Client: What is the target, and where does the binder sit?

Consultant: It is cytidine deaminase, possibly just one domain. The site combines helices, strands and nearby loops, with a hydrophobic patch bordered by polar and charged residues. The structures and binding effects I describe, however plausible, are computed, not measured.

Client: Here is the target sequence: MDIKKDNAMYMQIAQIAANRSYAQRLKVGCVIVKNNSIISFGWNGMPTGYDNCCEIEVDGKLVTRPEVQHAELNAISKLAYNGYSSHGASIYITHSPCMHCSLLIQKCGIEAVYYHEIYRDDSGLKFLRAAGIHVEQL

And the starting minibinder, 79 residues long: DEAQELIDLMKEIMELTMNYRLKEGIKDEEAFKKQMEKIRETAINYAKENGIELSDELLEEAEDIKEEVIEEFKKAVNQ

Here is the predicted structure of the unmutated complex.
């Protein structure tokens, strides 16, 4: 598998996906690749059927609405919805996954995680590495 | 419109992929065609999975975009 040759391409595709996000605080995108094919993508945003406003103002500050879905969750759940397996797949994410999304990634059998920027902290990355998943910054 | 935005995203992905393949000196037209078809399929499945209605016009636009990108690749490889 010539995955390293295409790593830069897939990360840039994840960024293109991120640009679709209406989130004002942070735009996150991801792409899931298996057998050298893109099998899913996603970005953070409101669920289907909601308006696309991801933040509300609370005491003069923008606060992310609780319904906002993480890019990783959106991409992974679309595979489950369509009956596809993420087992053995790689995921490319513009920002490091939080702990919650990292647990999801591990449980779904994803074997490699590529990220561009660390967001907030690295606890998710540490978990993924400890679980034996390949983690690499691109 | 969500449907049009998804087709526009599909196009961006196809064009970026083409540019990477051309930069790498890849000339395999059949492999490139297969990759473009997979990208189109993935975008259409995304629409289905999200309840985004793709009109017959948008489905035709998706197919036309795929064929245009494939033709552009062929032209560039044969320069």

How do they meet?

Consultant: The binder's first helix runs across target Met9, Ile13, Ile16 and Arg20, while its second covers target Phe41 and Trp43 and reaches Lys78, Tyr81 and Asn82. Each trial makes replacements in the binder and is compared with the parent, the best design so far.

Client: What do E12Y and I13V do in the first helix?

Consultant: The variant scores far below the parent. Binder Glu12 lies against target Ile16, and binder Ile13 against the target's own Ile13. With a bulky ring at one position and a shorter side chain at the other, no reliable pose emerges. Either replacement could be responsible.

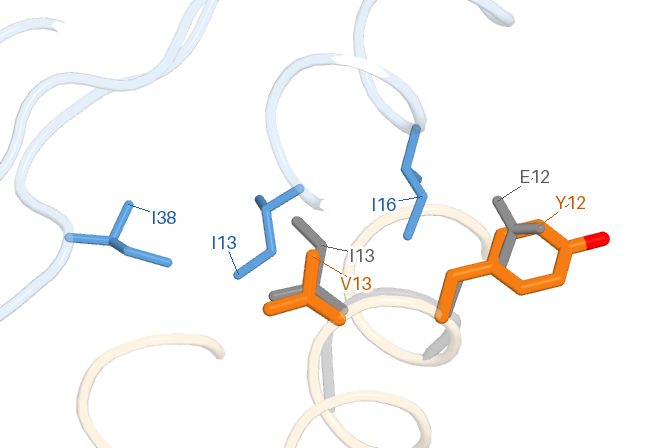
I13V and E12Y laid onto the parent's pose near target Ile13, Ile16 and Ile38, with old side chains gray, new ones orange and target residues blue. Dashes in these pictures mark polar contacts in a single prediction; the text follows the consensus of the predictions, so the two can differ.

Client: And L16H with E24F, further along that helix?

Consultant: That is a much poorer predicted binder, with no dependable placement. Binder Leu16 nestles among target Gln12, Ile13 and Ile16, where polar histidine may fit badly. Replacing binder Glu24 removes a like charge near target Asp6, but its separate effect is unknown.

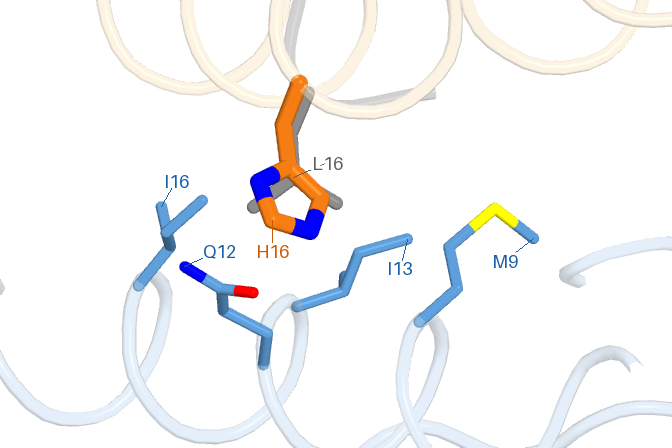
L16H laid onto the parent's pose, beside target Met9, Gln12, Ile13 and Ile16.

Client: What about Y20L alone?

Consultant: It scores far below the parent. Binder Tyr20 rests on target Ala8 and Met9 and hydrogen bonds to Gln12. Leucine has neither ring nor hydroxyl, which may be why its binding mode is uncertain.

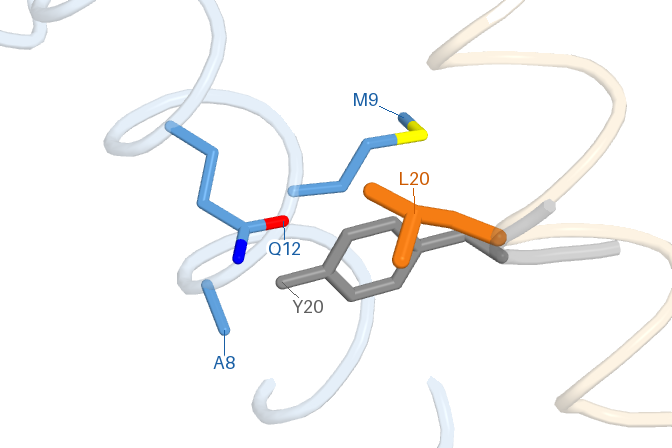
Y20L with target Ala8, Met9 and Gln12.

Client: Suppose L16H and Y20L are combined.

Consultant: The result is a far poorer predicted binder, without a trustworthy pose. Both original side chains touch target Gln12 and its hydrophobic neighbors. Y20L causes a large drop by itself, so this says little about the histidine.

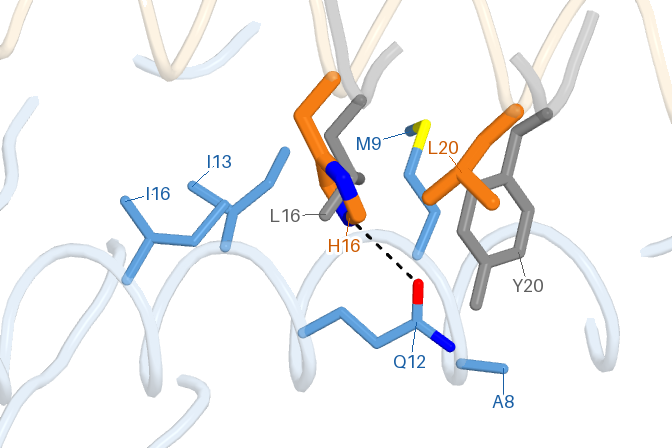
L16H and Y20L with target Ala8, Met9, Gln12, Ile13 and Ile16.

Client: How does Y20N fare?

Consultant: Its score falls far below the parent's, and its position on the target is unresolved. Asparagine can hydrogen bond but is short. Together with leucine, it suggests that target Ala8, Met9 and Gln12 favor tyrosine's combination of reach, flat surface and polar tip.

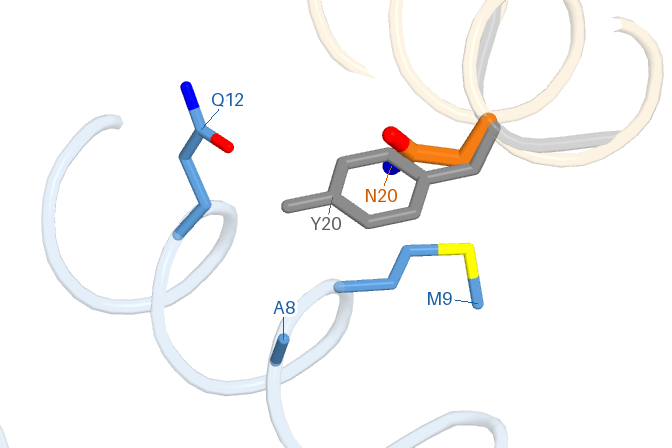
Y20N laid onto the parent's pose, near target Ala8, Met9 and Gln12.

Client: What happens with L9D in the first helix and N50Y in the second?

Consultant: They make a much poorer predicted binder, with no convincing pose. Binder Leu9 sits among target Ile16, Arg20, Phe41 and Trp43, whereas binder Asn50 only grazes Thr48 and Lys78. Burying aspartate's charge is the likelier problem, though the trial doesn't isolate it.

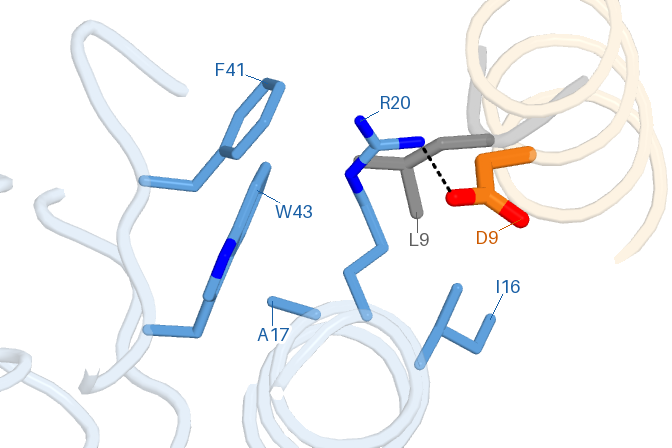
L9D among target Ile16, Ala17, Arg20, Phe41 and Trp43.

Client: And E5R with Y46M, also one in each helix?

Consultant: This pair scores above the parent and is carried forward. Binder Arg5 gives up glutamate's salt bridge to target Arg20, placing like charges close together, but hydrogen bonds to that residue's backbone and both bonds to and leans on target Tyr22. Flexible binder Met46 keeps tyrosine's contacts with target Phe41 and Trp43 and adds Lys78. Binder Glu2 also gains a hydrogen bond to target Tyr22. The broader contact may outweigh the repulsion, but neither replacement can take sole credit.

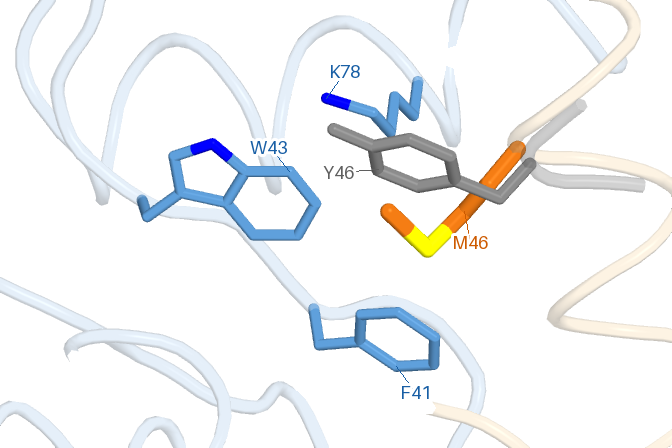
Y46M with target Phe41, Trp43 and Lys78.

Client: What do K48M and E49V do in the second helix?

Consultant: They score about level with the parent, so neither is kept. Binder Lys48 only brushes target Tyr81 and Asn82, and methionine finds no lasting contact. Binder Val49 retains glutamate's packing against target Lys78 and Tyr81 without the salt bridge to Lys78, suggesting that this charge pair is dispensable.

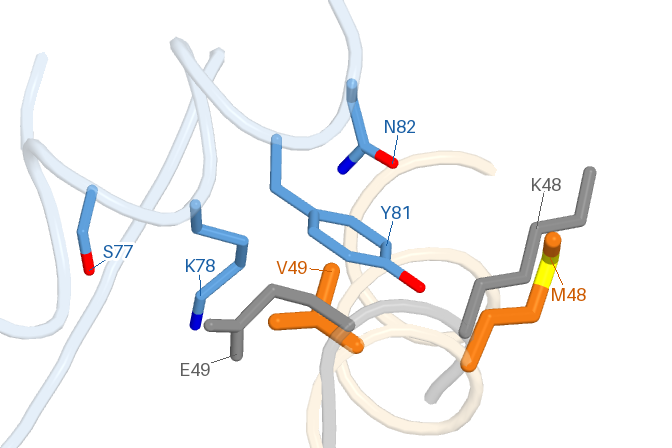
E49V and K48M near target Ser77, Lys78, Tyr81 and Asn82.

Client: How about R21W with K38D?

Consultant: The predicted binder is far poorer. Binder Arg21 forms a salt bridge with target Asp6 and lies on Met9; tryptophan loses both and touches Met1 instead. Binder Asp38 hydrogen bonds to target Ser37, which lysine hardly reaches. Binder Leu9 also loses target Phe41, and binder Tyr20 loses Ala8 and its bond to Gln12, so the pair seems to unseat the first helix.

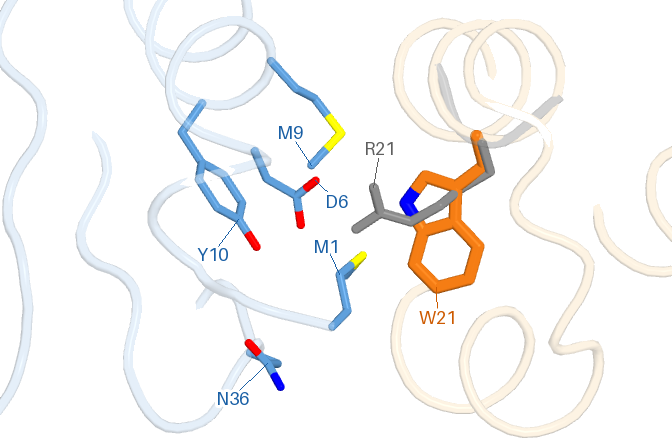
R21W with target Met1, Asp6, Met9, Tyr10 and Asn36.

Client: And I13K by itself?

Consultant: It scores far below the parent, and no credible arrangement is found. Binder Ile13 touches target Ile13 and Phe41 in this parent. Lysine probably pays heavily for bringing a charge into that greasy spot.

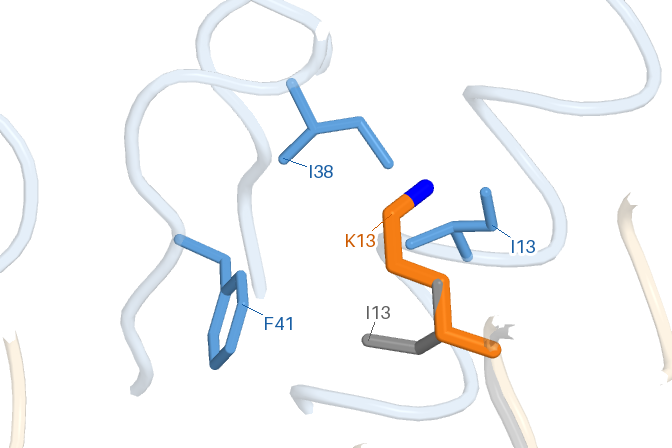
I13K laid onto the parent's pose, near target Ile13, Ile38 and Phe41.

Client: What comes of R5K with E12Y?

Consultant: A much poorer predicted binder, which cannot be placed with confidence. Lysine lacks the broad, hydrogen-bonding tip that binder Arg5 offers target Arg20 and Tyr22. Tyrosine removes the salt bridge that binder Glu12 now makes with target Arg20, and may crowd Ile16. Both variants containing E12Y drop sharply, but each carries another replacement.

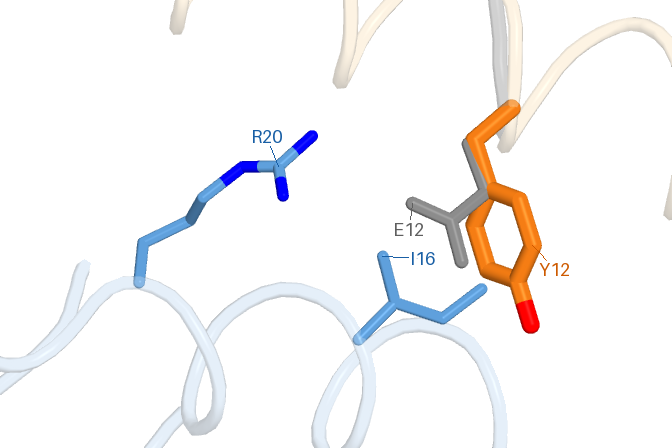
E12Y laid onto the parent's pose, beside target Ile16 and Arg20.

Client: What does N45D do in the second helix?

Consultant: The score is essentially unchanged, and the parent stays. Aspartate still touches target Asn82, although the backbone hydrogen bond between that residue and binder Asn45 disappears, as does binder Glu12's salt bridge. Neither appears decisive.

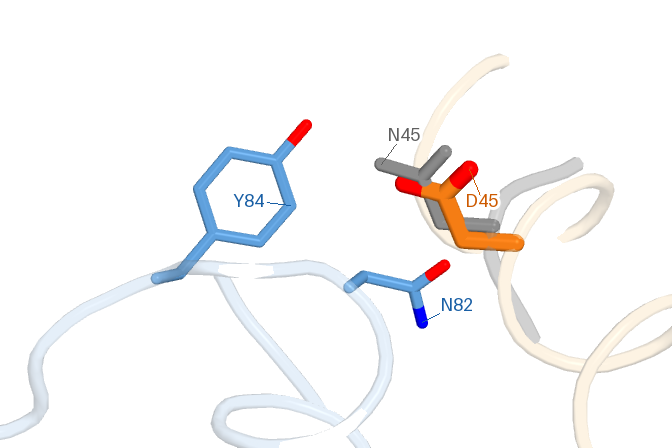
N45D beside target Asn82 and Tyr84.

Client: And T17V together with A43S?

Consultant: That gives a better predicted binder, which becomes the parent. Binder Val17 rests on target Met9 as threonine does, and swapping a hydroxyl for a methyl may suit this nonpolar neighbor. Binder Ser43, like alanine, scarcely reaches target Phe41. Elsewhere, binder Ile39 gains contact with target Ile38, and binder Arg5 packs against target Arg20 while Glu12 loses its salt bridge there. The contacts don't reveal which replacement helps.

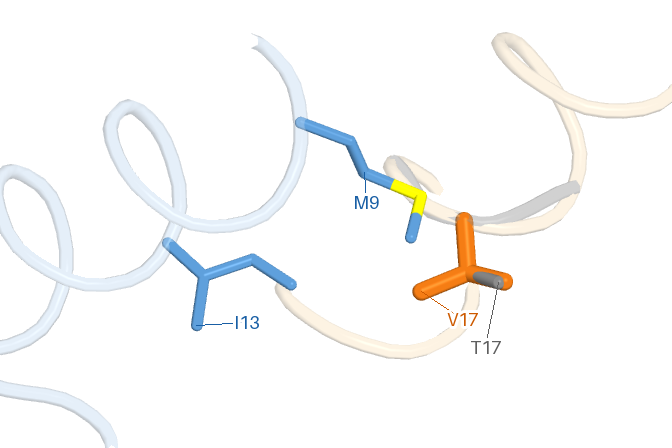
T17V with target Met9 and Ile13.

Client: How does E49A compare?

Consultant: It scores above the parent and is kept. Alanine gives up the salt bridge to target Lys78 but still touches Lys78 and Tyr81. Binder Asn50 gains a hydrogen bond to target Lys78 and binder Leu6 meets Phe41, though binder Met46 leaves Trp43. Valine, paired with K48M, brings no gain here, so alanine's smallness may be what lets the helix settle.

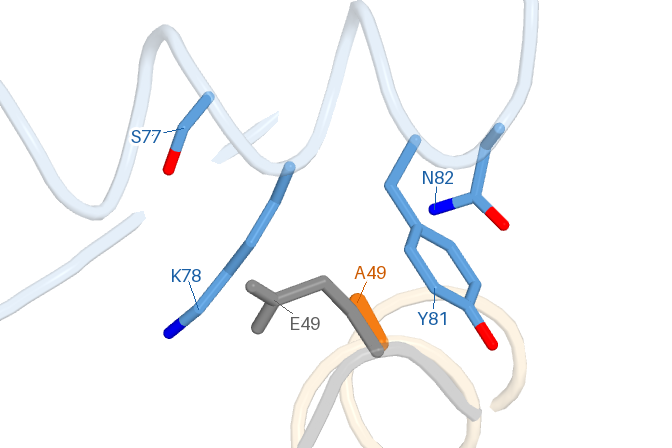
E49A with target Ser77, Lys78, Tyr81 and Asn82.

Client: What about E12H with L16W?

Consultant: The variant scores far below the parent. Binder His12 keeps glutamate's contact with target Ile16, while binder Trp16 trades leucine's contact with target Ile13 for Met9. Binder Glu2 and Tyr20 lose their hydrogen bonds to target Tyr22 and Gln12, respectively, and binder Leu6 leaves Phe41. The large ring may displace the helix, although histidine could contribute.

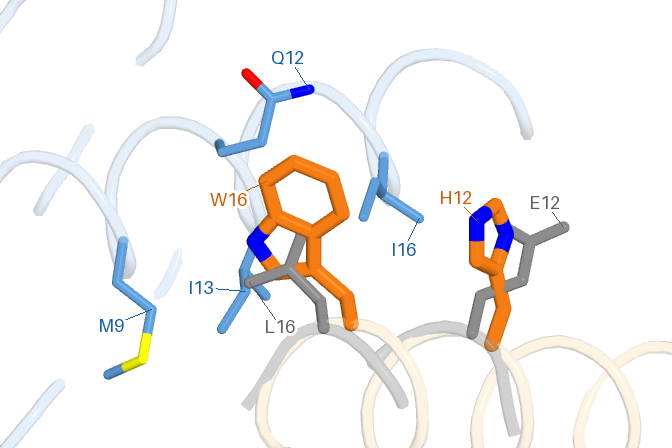
L16W and E12H with target Met9, Gln12, Ile13 and Ile16.

Client: And E12D with K38Y?

Consultant: This is a poorer predicted binder. The shorter binder Asp12 gains a salt bridge with target Arg20 but loses glutamate's packing on Ile16. Binder Tyr38 touches target Ser37, just as lysine does. The lost packing may matter more than the new charge pair, but the two effects aren't separated.

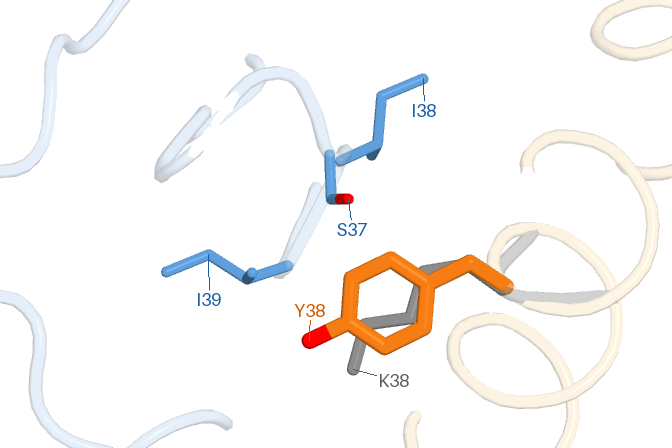
K38Y near target Ser37, Ile38 and Ile39.

Client: Which design is best overall?

Consultant: The one carrying E5R, T17V, A43S, Y46M and E49A. It scores far above the start, with a confidently predicted interface. Its sequence is: DEAQRLIDLMKEIMELVMNYRLKEGIKDEEAFKKQMEKIRETSINMAKANGIELSDELLEEAEDIKEEVIEEFKKAVNQ

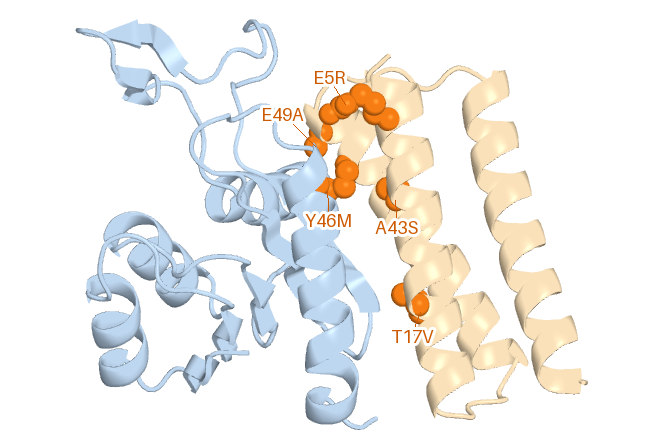
The whole final complex, with the target pale blue, the binder pale orange and side chains that differ from the start as orange spheres.

Client: So what does this target want from a binder?

Consultant: The predictions favor a hydrophobic stripe on the binder's first helix: Leu9, Ile13, Leu16 and Val17, covering target Met9, Ile13, Ile16, Phe41 and Trp43. Around it, they favor binder Tyr20 reaching target Gln12, Arg21 pairing with target Asp6, Arg5 engaging target Tyr22 and the Arg20 backbone, and Glu12 lying on target Ile16. On the binder's second helix, they favor flexible, nonpolar Met46 against target Phe41 and small Ala49 beside target Lys78 and Tyr81, while binder positions 45 and 48 seem tolerant.

They argue against charge in the stripe and against shrinking binder Tyr20. Less certainly, since those replacements come in pairs, they disfavor aromatic rings at binder positions 12, 16 and 21. At this site, a close fit appears to count for more than adding salt bridges.